The binder covered a mostly helical face of a Sel1 repeat protein from Neisseriaceae, where aromatic side chains lay among charged ones, with a loop histidine on one side and a group of leucines on the other. The binder was an antibody Fv. No assay was performed, so every structure and every effect on binding described here is a model's prediction.

Target sequence: MTSEFHPFQQLLTRAKAGDAECFYAVAVCYTTAYGVAADNEQALYWYKKAWKHQHDSETAMAIARIYFHQHNTRNAVYWLEKAVDLGDACAAFEYVQHLMNKKKIKSDILLWQLLTKVVASPDISDEQRNQAFDMIKELSKQ

Starting design: VH: EVQLQQSGAELVKPGASVKLSCTASGFSLTRSTIHWVKQRPEQGLEWIGRINAGLGFIKYDPKFQGKATITADTSSNSAYLQLSSLTSEDTAVYYCSRKELSSPRFYWGQGTLVTVSA VL: DIQMTQSPSSLSASLGGKVTITCKASQDIHEELAWYQHKPGKGPRLLIHYADSLQPGIPSRFSGSGSGRDYSFSISNLEPEDIATYYCLQNDSPLTFGGGTKLEIK

Residues are numbered sequentially along each chain; those marked VH or VL belong to the binder, and all others to the target. At the outset, VL lay over Lys48, Trp51, Lys52, Tyr78 and Lys82, while VH covered the stretch from Glu81 to Gly87 and reached Leu114 and Lys117. Each mutant was made from, and compared with, the best design so far, called the working design.

The first mutant had threonine in place of VL Ile29, whose backbone hydrogen-bonded to Tyr78, and glutamate in place of VL Asp92, which formed a salt bridge with Lys82 near the like-charged Asp85. Predicted binding went down sharply. No reliable pose emerged, so neither mutation could be singled out, and the starting design remained the working design.

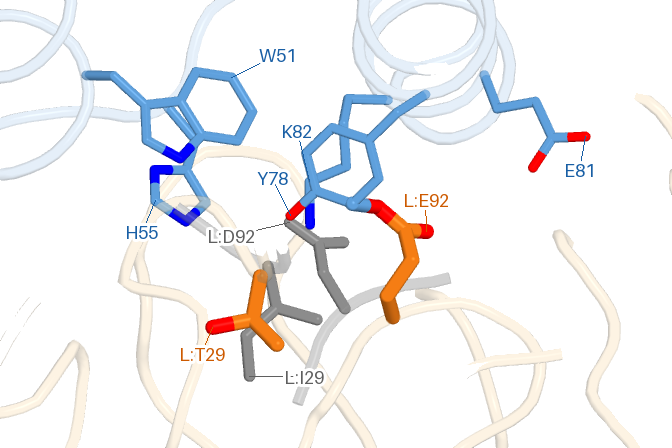
VL Thr29 and Glu92 near Tyr78, Glu81 and Lys82, with old side chains gray, new ones orange and target residues blue. Here and below, any dashes link polar atoms that lie close in one sampled model; only those that persist from model to model count as bonds in the text.

In CDR-H2, leucine was put in place of VH Gly54, which had no stable contact, and isoleucine in place of VH Phe57, which lay against Val84, Leu114 and Lys117. The predicted effect on binding was favorable, and both mutations entered the working design. VH Leu54 grazed Leu86 and Gly87, VH Ile57 settled against Gln113 and Leu114, and VH Leu55 gained packing on Asp85 and a backbone hydrogen bond to Lys117. The loop may have fitted this partly hydrophobic patch better, though the credit belonged to the pair.

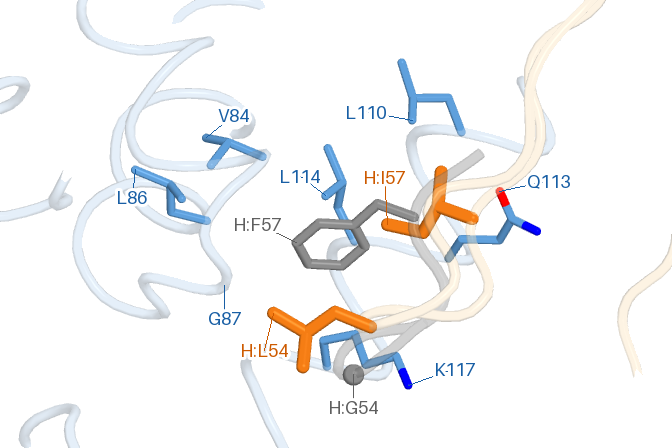
VH Leu54 and Ile57 with Leu86, Gly87, Gln113, Leu114 and Lys117.

Consider phenylalanine in place of VH Lys59, which had paired with Glu81 at the outset but now only brushed Leu110. Relative to the working design, predicted affinity was lowered. The ring packed against Leu110 and contacts appeared elsewhere, but VH Leu55 came off Asp85. Giving up a positive charge near an acidic part of the target may have cost more than the packing returned.

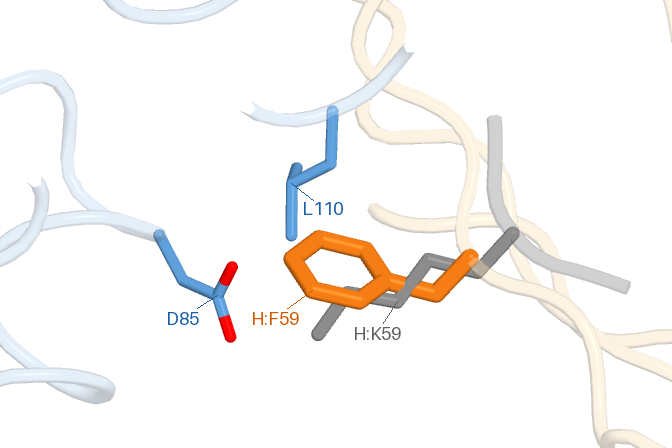
VH Phe59 in place of lysine, with Asp85 and Leu110.

Another mutant combined tyrosine in place of VH Leu54, which grazed Leu86 and Gly87, glutamate in place of VH Ile57, which rested on Gln113 and Leu114, and threonine in place of VL Tyr50, which rested on Lys52. Its modelled affinity was greatly diminished. The complex could not be placed with confidence. A charge against Leu114 and the removal of a ring from Lys52 were both plausible, unseparated causes.

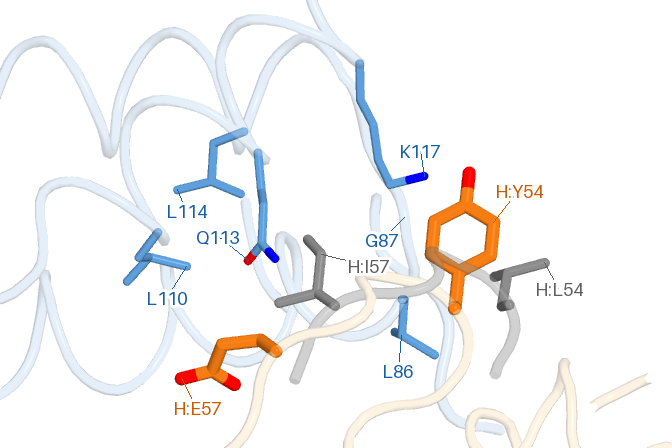
VH Tyr54 and Glu57 with Leu86, Gly87, Gln113 and Leu114.

Phenylalanine was then tried in place of VH Leu54, still at the edge of Leu86, with tyrosine in place of VL Gln27, which packed against Arg74, and methionine in place of VL Asp28, which skimmed Asn75 and Tyr78. Predicted binding went down. VL Tyr27 lay on Arg74 and Asn75 and hydrogen-bonded to the latter's backbone, while the other new side chains made only glancing contact. Hydrogen bonds from VH Ser102 to His55 and from VL Glu32 to Tyr78 disappeared, perhaps outweighing the gains at the rim.

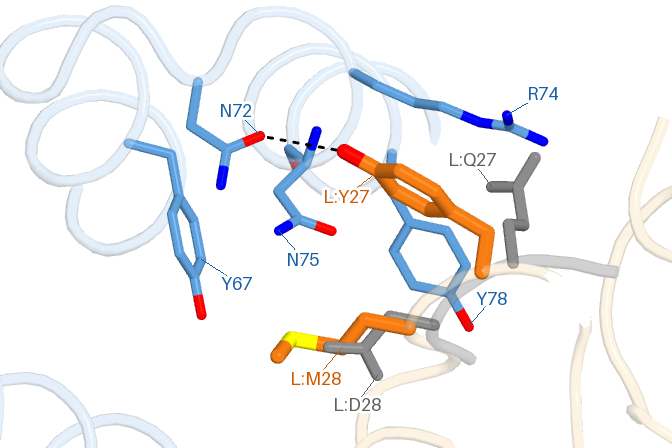
VL Tyr27 and Met28 with Tyr67, Arg74, Asn75 and Tyr78.

In CDR-H3, leucine was put in place of VH Ser103, which lightly touched His55. The computed effect on binding was essentially null, and the serine stayed. The leucine merely brushed His53, apparently finding little surface to bury itself against.

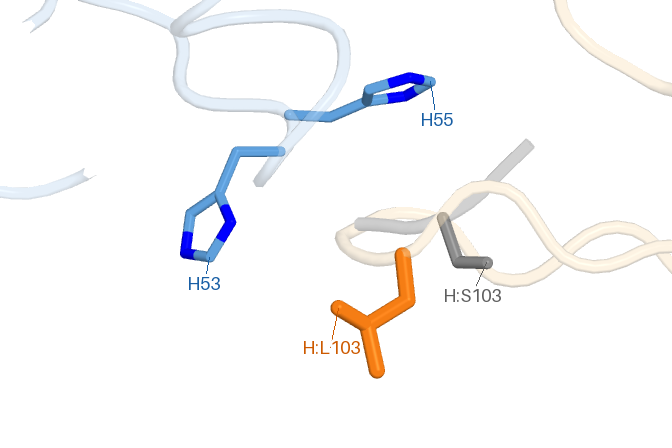
VH Leu103 in place of serine, with His53 and His55.

Take phenylalanine in place of both VH Ile57, which lay on Gln113 and Leu114, and VL Glu32, which hydrogen-bonded to Trp51 and Tyr78, packed against Tyr78 and formed a salt bridge with Lys82. Predicted affinity was lowered a great deal. There was no dependable pose to inspect. VH Phe57 had been accommodated in the starting design, so suspicion fell on the loss of VL Glu32, whose polar bonds a phenyl ring cannot make, although that mutation was never tested alone.

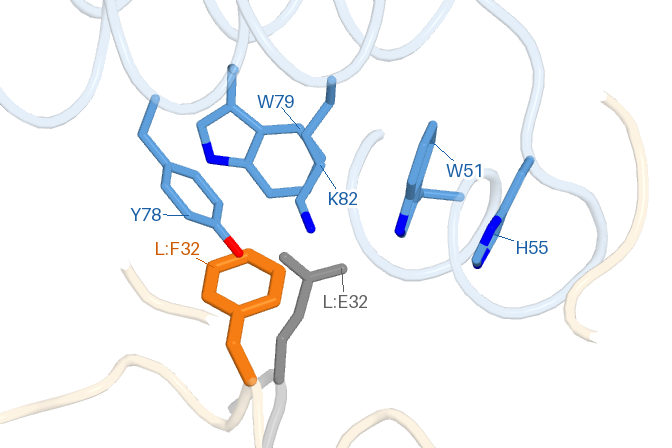
VL Phe32 in place of glutamate, with Trp51, Tyr78 and Lys82.

A further mutant had tyrosine in place of VH Leu55, which packed on Asp85 and Gly87 and bonded through its backbone to Lys117. It also had leucine in place of VH Ile57, on Gln113 and Leu114, and asparagine in place of VL Asp28, at the fringe of Asn75 and Tyr78. Expected affinity was far below that of the working design. With no trustworthy pose, crowding by the tyrosine was only one possible explanation.

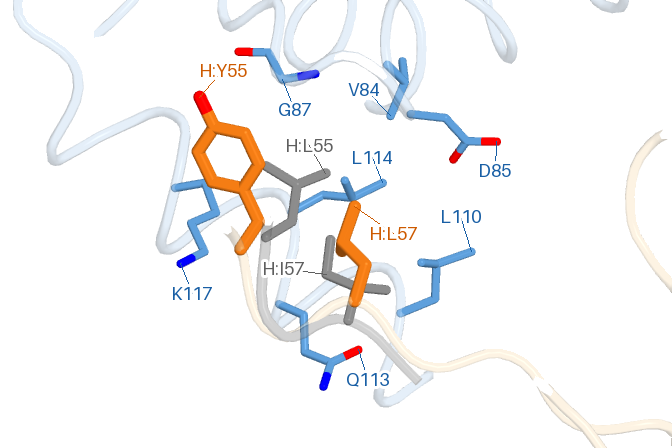
VH Tyr55 and Leu57, laid onto the working design's pose, with Asp85, Gly87, Leu114 and Lys117.

Glycine was put in place of VH Pro104, whose ring rested against His55. Predicted binding went up, and the glycine joined the working design. Although it hardly touched His55, the backbone of VH Ser103 now hydrogen-bonded to that histidine, and the backbone of VL Asn91 to Lys82. Proline restricts a backbone and glycine frees it, so the loop probably relaxed into a better arrangement, despite bringing VH Lys99 near the like-charged Lys82.

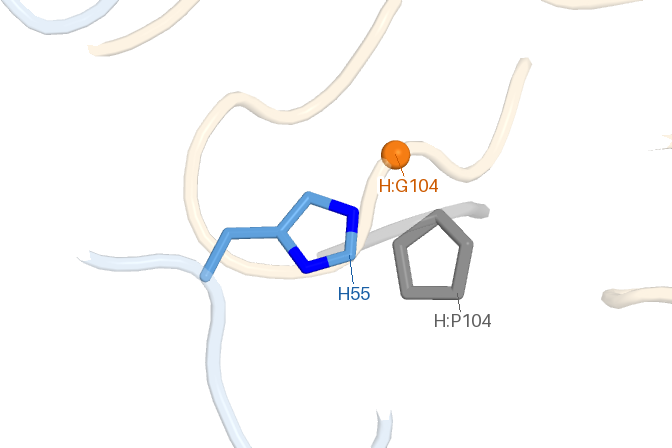
VH Gly104 in place of proline, beside His55.

Next door, threonine was tried in place of VH Ser103, with its new backbone bond to His55. The predicted effect was neutral, and the serine was kept. The bond persisted, and the backbone of VH Gly104 added another. As with leucine earlier, the side chain seemed to matter little, as would suit a contact made by the main chain.

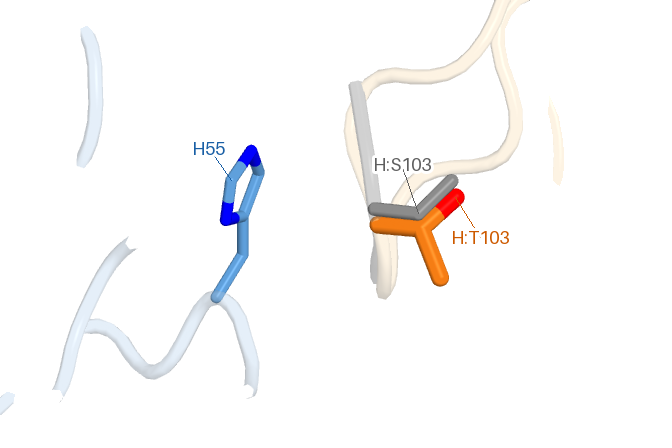
VH Thr103 in place of serine, beside His55.

Consider histidine in place of VH Gly56, which just reached Gln113. Modelled affinity was neither clearly raised nor lowered, so the working design stood. The histidine likewise only grazed Gln113, and the bond from VL Asn91 to Lys82 lapsed. This position probably faced mostly solvent.

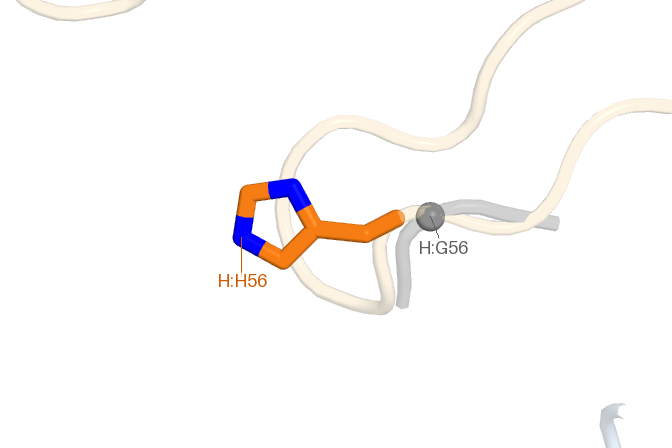
VH His56 in place of glycine, with no target residue close enough to be drawn.

One mutant paired asparagine in place of VH Arg50, the salt-bridge partner of Asp85, with phenylalanine in place of VH Leu101, which packed against Leu86. Its predicted affinity was diminished. The asparagine made no lasting contact, the phenylalanine moved onto Asp85, and CDR-H2 rearranged its contacts, with VH Leu55 losing its hold on Asp85 and Lys117. Covering a carboxylate while removing its counter-charge is usually costly, and may have been so here.

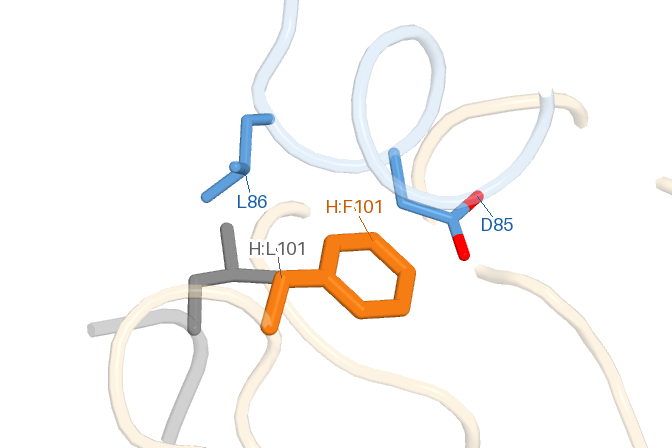
VH Phe101 in place of leucine, with Asp85 and Leu86.

Isoleucine was then put in place of VH Leu29, which had no stable target contact, threonine in place of VH Leu55, which packed on Asp85 and bonded through its backbone to Lys117, and leucine in place of VL Ile29, whose backbone bonded to Tyr78. Predicted binding went up, and all three mutations were carried forward. Both backbone bonds survived, and VH Ile29 stayed clear of the target. The backbones of VH Ile58 and Gly104 gained bonds to Gln113 and His55, while VL Ile2 left Tyr78 and VL Asn91 left Lys82. Taking a greasy side chain off Asp85 may have helped, but the mutations were not separated.

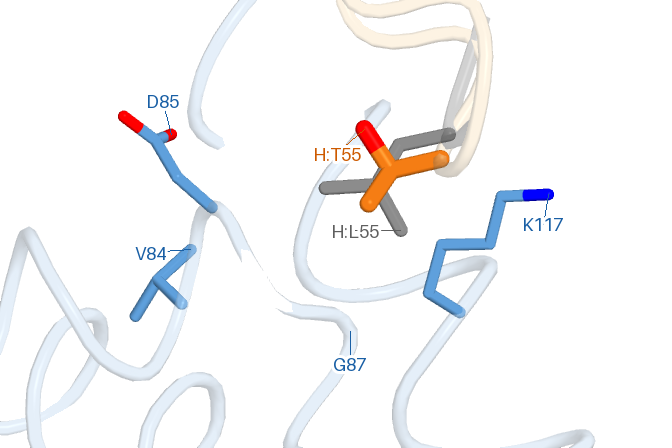
VH Thr55 in place of leucine, with Val84, Asp85, Gly87 and Lys117.

Methionine was tried in place of VH Leu54, by now packed against Leu86, together with threonine in place of VH Leu101, which skimmed His55, Asp85 and Leu86. The computed effect on binding was unfavorable. The methionine still lay against Leu86, and the threonine still brushed His55 and Leu86, so the contacts did little to explain the result.

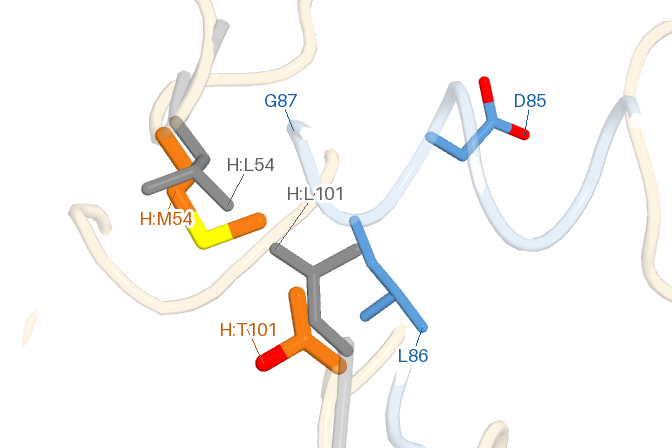
VH Met54 and Thr101 with Asp85, Leu86 and Gly87.

Take lysine in place of VL Glu31, which formed a salt bridge with Lys48. Relative to the working design, predicted affinity was lowered steeply. The lysine found no stable partner, and VL His30 lost its hydrogen bond to Lys48. VL Gln27 also stopped packing on Arg74, and VH Gly104 lost its bond to His55. Reversing the charge probably turned attraction into repulsion and unsettled the wider interface.

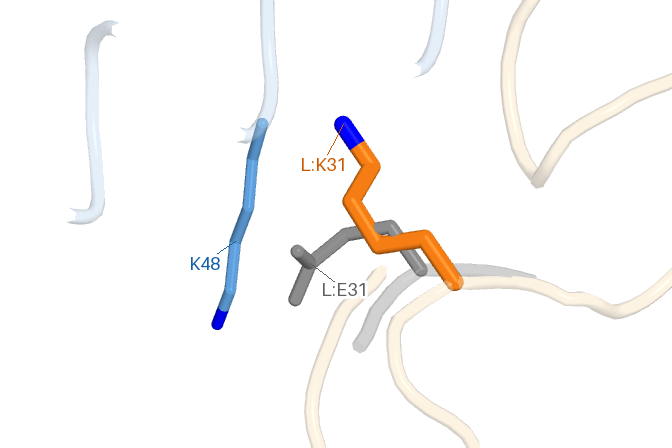
VL Lys31 in place of glutamate, with Lys48.

Lysine in place of VL Glu31, the partner of Lys48, was also combined with arginine in place of VH Lys99, near Lys82, and proline in place of VH Ser103, whose backbone bonded to His55. Modelled affinity was severely diminished. No credible pose was found. The charge reversal had done great harm alone, so little could be learned about its companions, although proline cannot donate a backbone hydrogen bond.

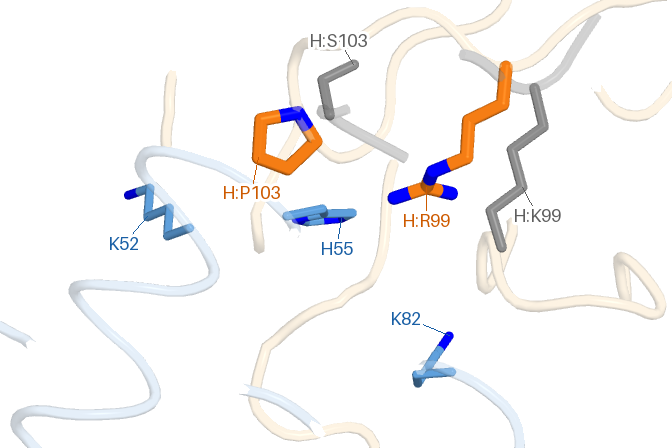
VH Arg99 and Pro103, laid onto the working design's pose, with Lys52, His55 and Lys82.

Tyrosine was put in place of VH Arg50, which still formed its salt bridge with Asp85. Predicted binding went down. The tyrosine scarcely reached Asp85, the backbone bonds from VH Ile58 and Gly104 vanished, and VL Gln27 no longer packed on Arg74. Together with the asparagine mutant, this suggested that Asp85 needed a positive partner, which neither neutral side chain supplied.

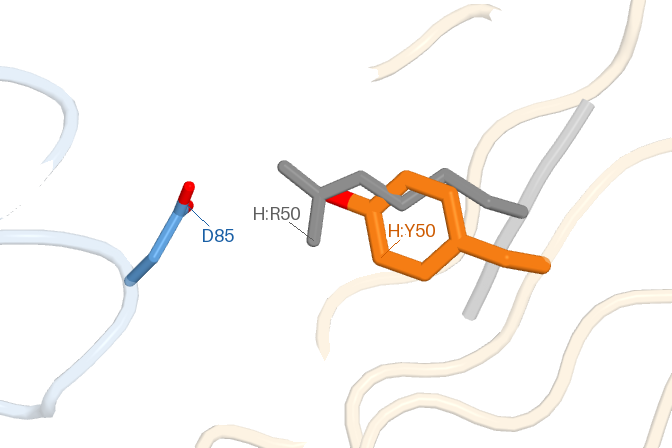
VH Tyr50 in place of arginine, with Asp85.

The best design overall therefore carried VH Ile29, Leu54, Thr55, Ile57 and Gly104, with VL Leu29. It was predicted to bind far better than the starting design, with a confidently modelled interface.

Final design: VH: EVQLQQSGAELVKPGASVKLSCTASGFSITRSTIHWVKQRPEQGLEWIGRINALTGIIKYDPKFQGKATITADTSSNSAYLQLSSLTSEDTAVYYCSRKELSSGRFYWGQGTLVTVSA VL: DIQMTQSPSSLSASLGGKVTITCKASQDLHEELAWYQHKPGKGPRLLIHYADSLQPGIPSRFSGSGSGRDYSFSISNLEPEDIATYYCLQNDSPLTFGGGTKLEIK

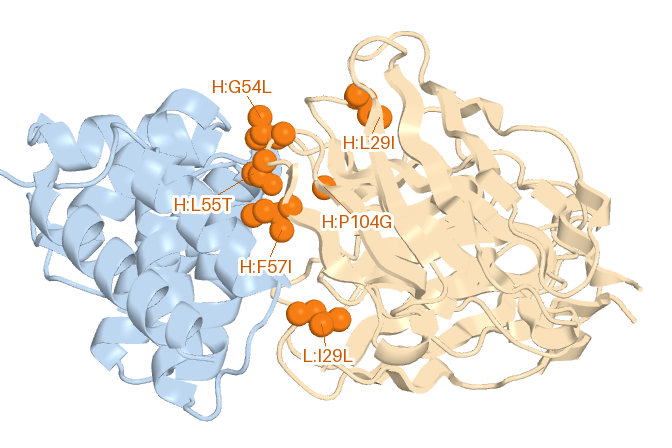
The whole final complex, with the target pale blue, the binder pale orange and side chains that differ from the start as orange spheres.

For this target, the predictions favored matched charges, most clearly an acid at VL 31 for Lys48 and arginine at VH 50 for Asp85. VL Glu32 also bridged to Lys82 and hydrogen-bonded to Trp51 and Tyr78, though its evidence came from a double mutant. VL His30, nestled among Lys48, Tyr67, Asn75, Tyr78 and Trp79, and VL Asp52, paired with Lys52, were never varied; VL Tyr50 supplied a ring against Trp51 and Lys52.

On the VH side, the predictions favored aliphatic side chains at VH 54 and 57, against Leu86 and Leu114, and a small polar one at VH 55, all introduced in combinations. Glycine at VH 104 appeared to let the CDR-H3 backbone engage His55, while VH 56 and 103 tolerated change without gain. They argued against a positive charge facing Lys48, against neutral replacements for VH Arg50, and against extra aromatic bulk: every mutant that introduced phenylalanine or tyrosine was predicted to bind less well, even when the ring found something to pack against.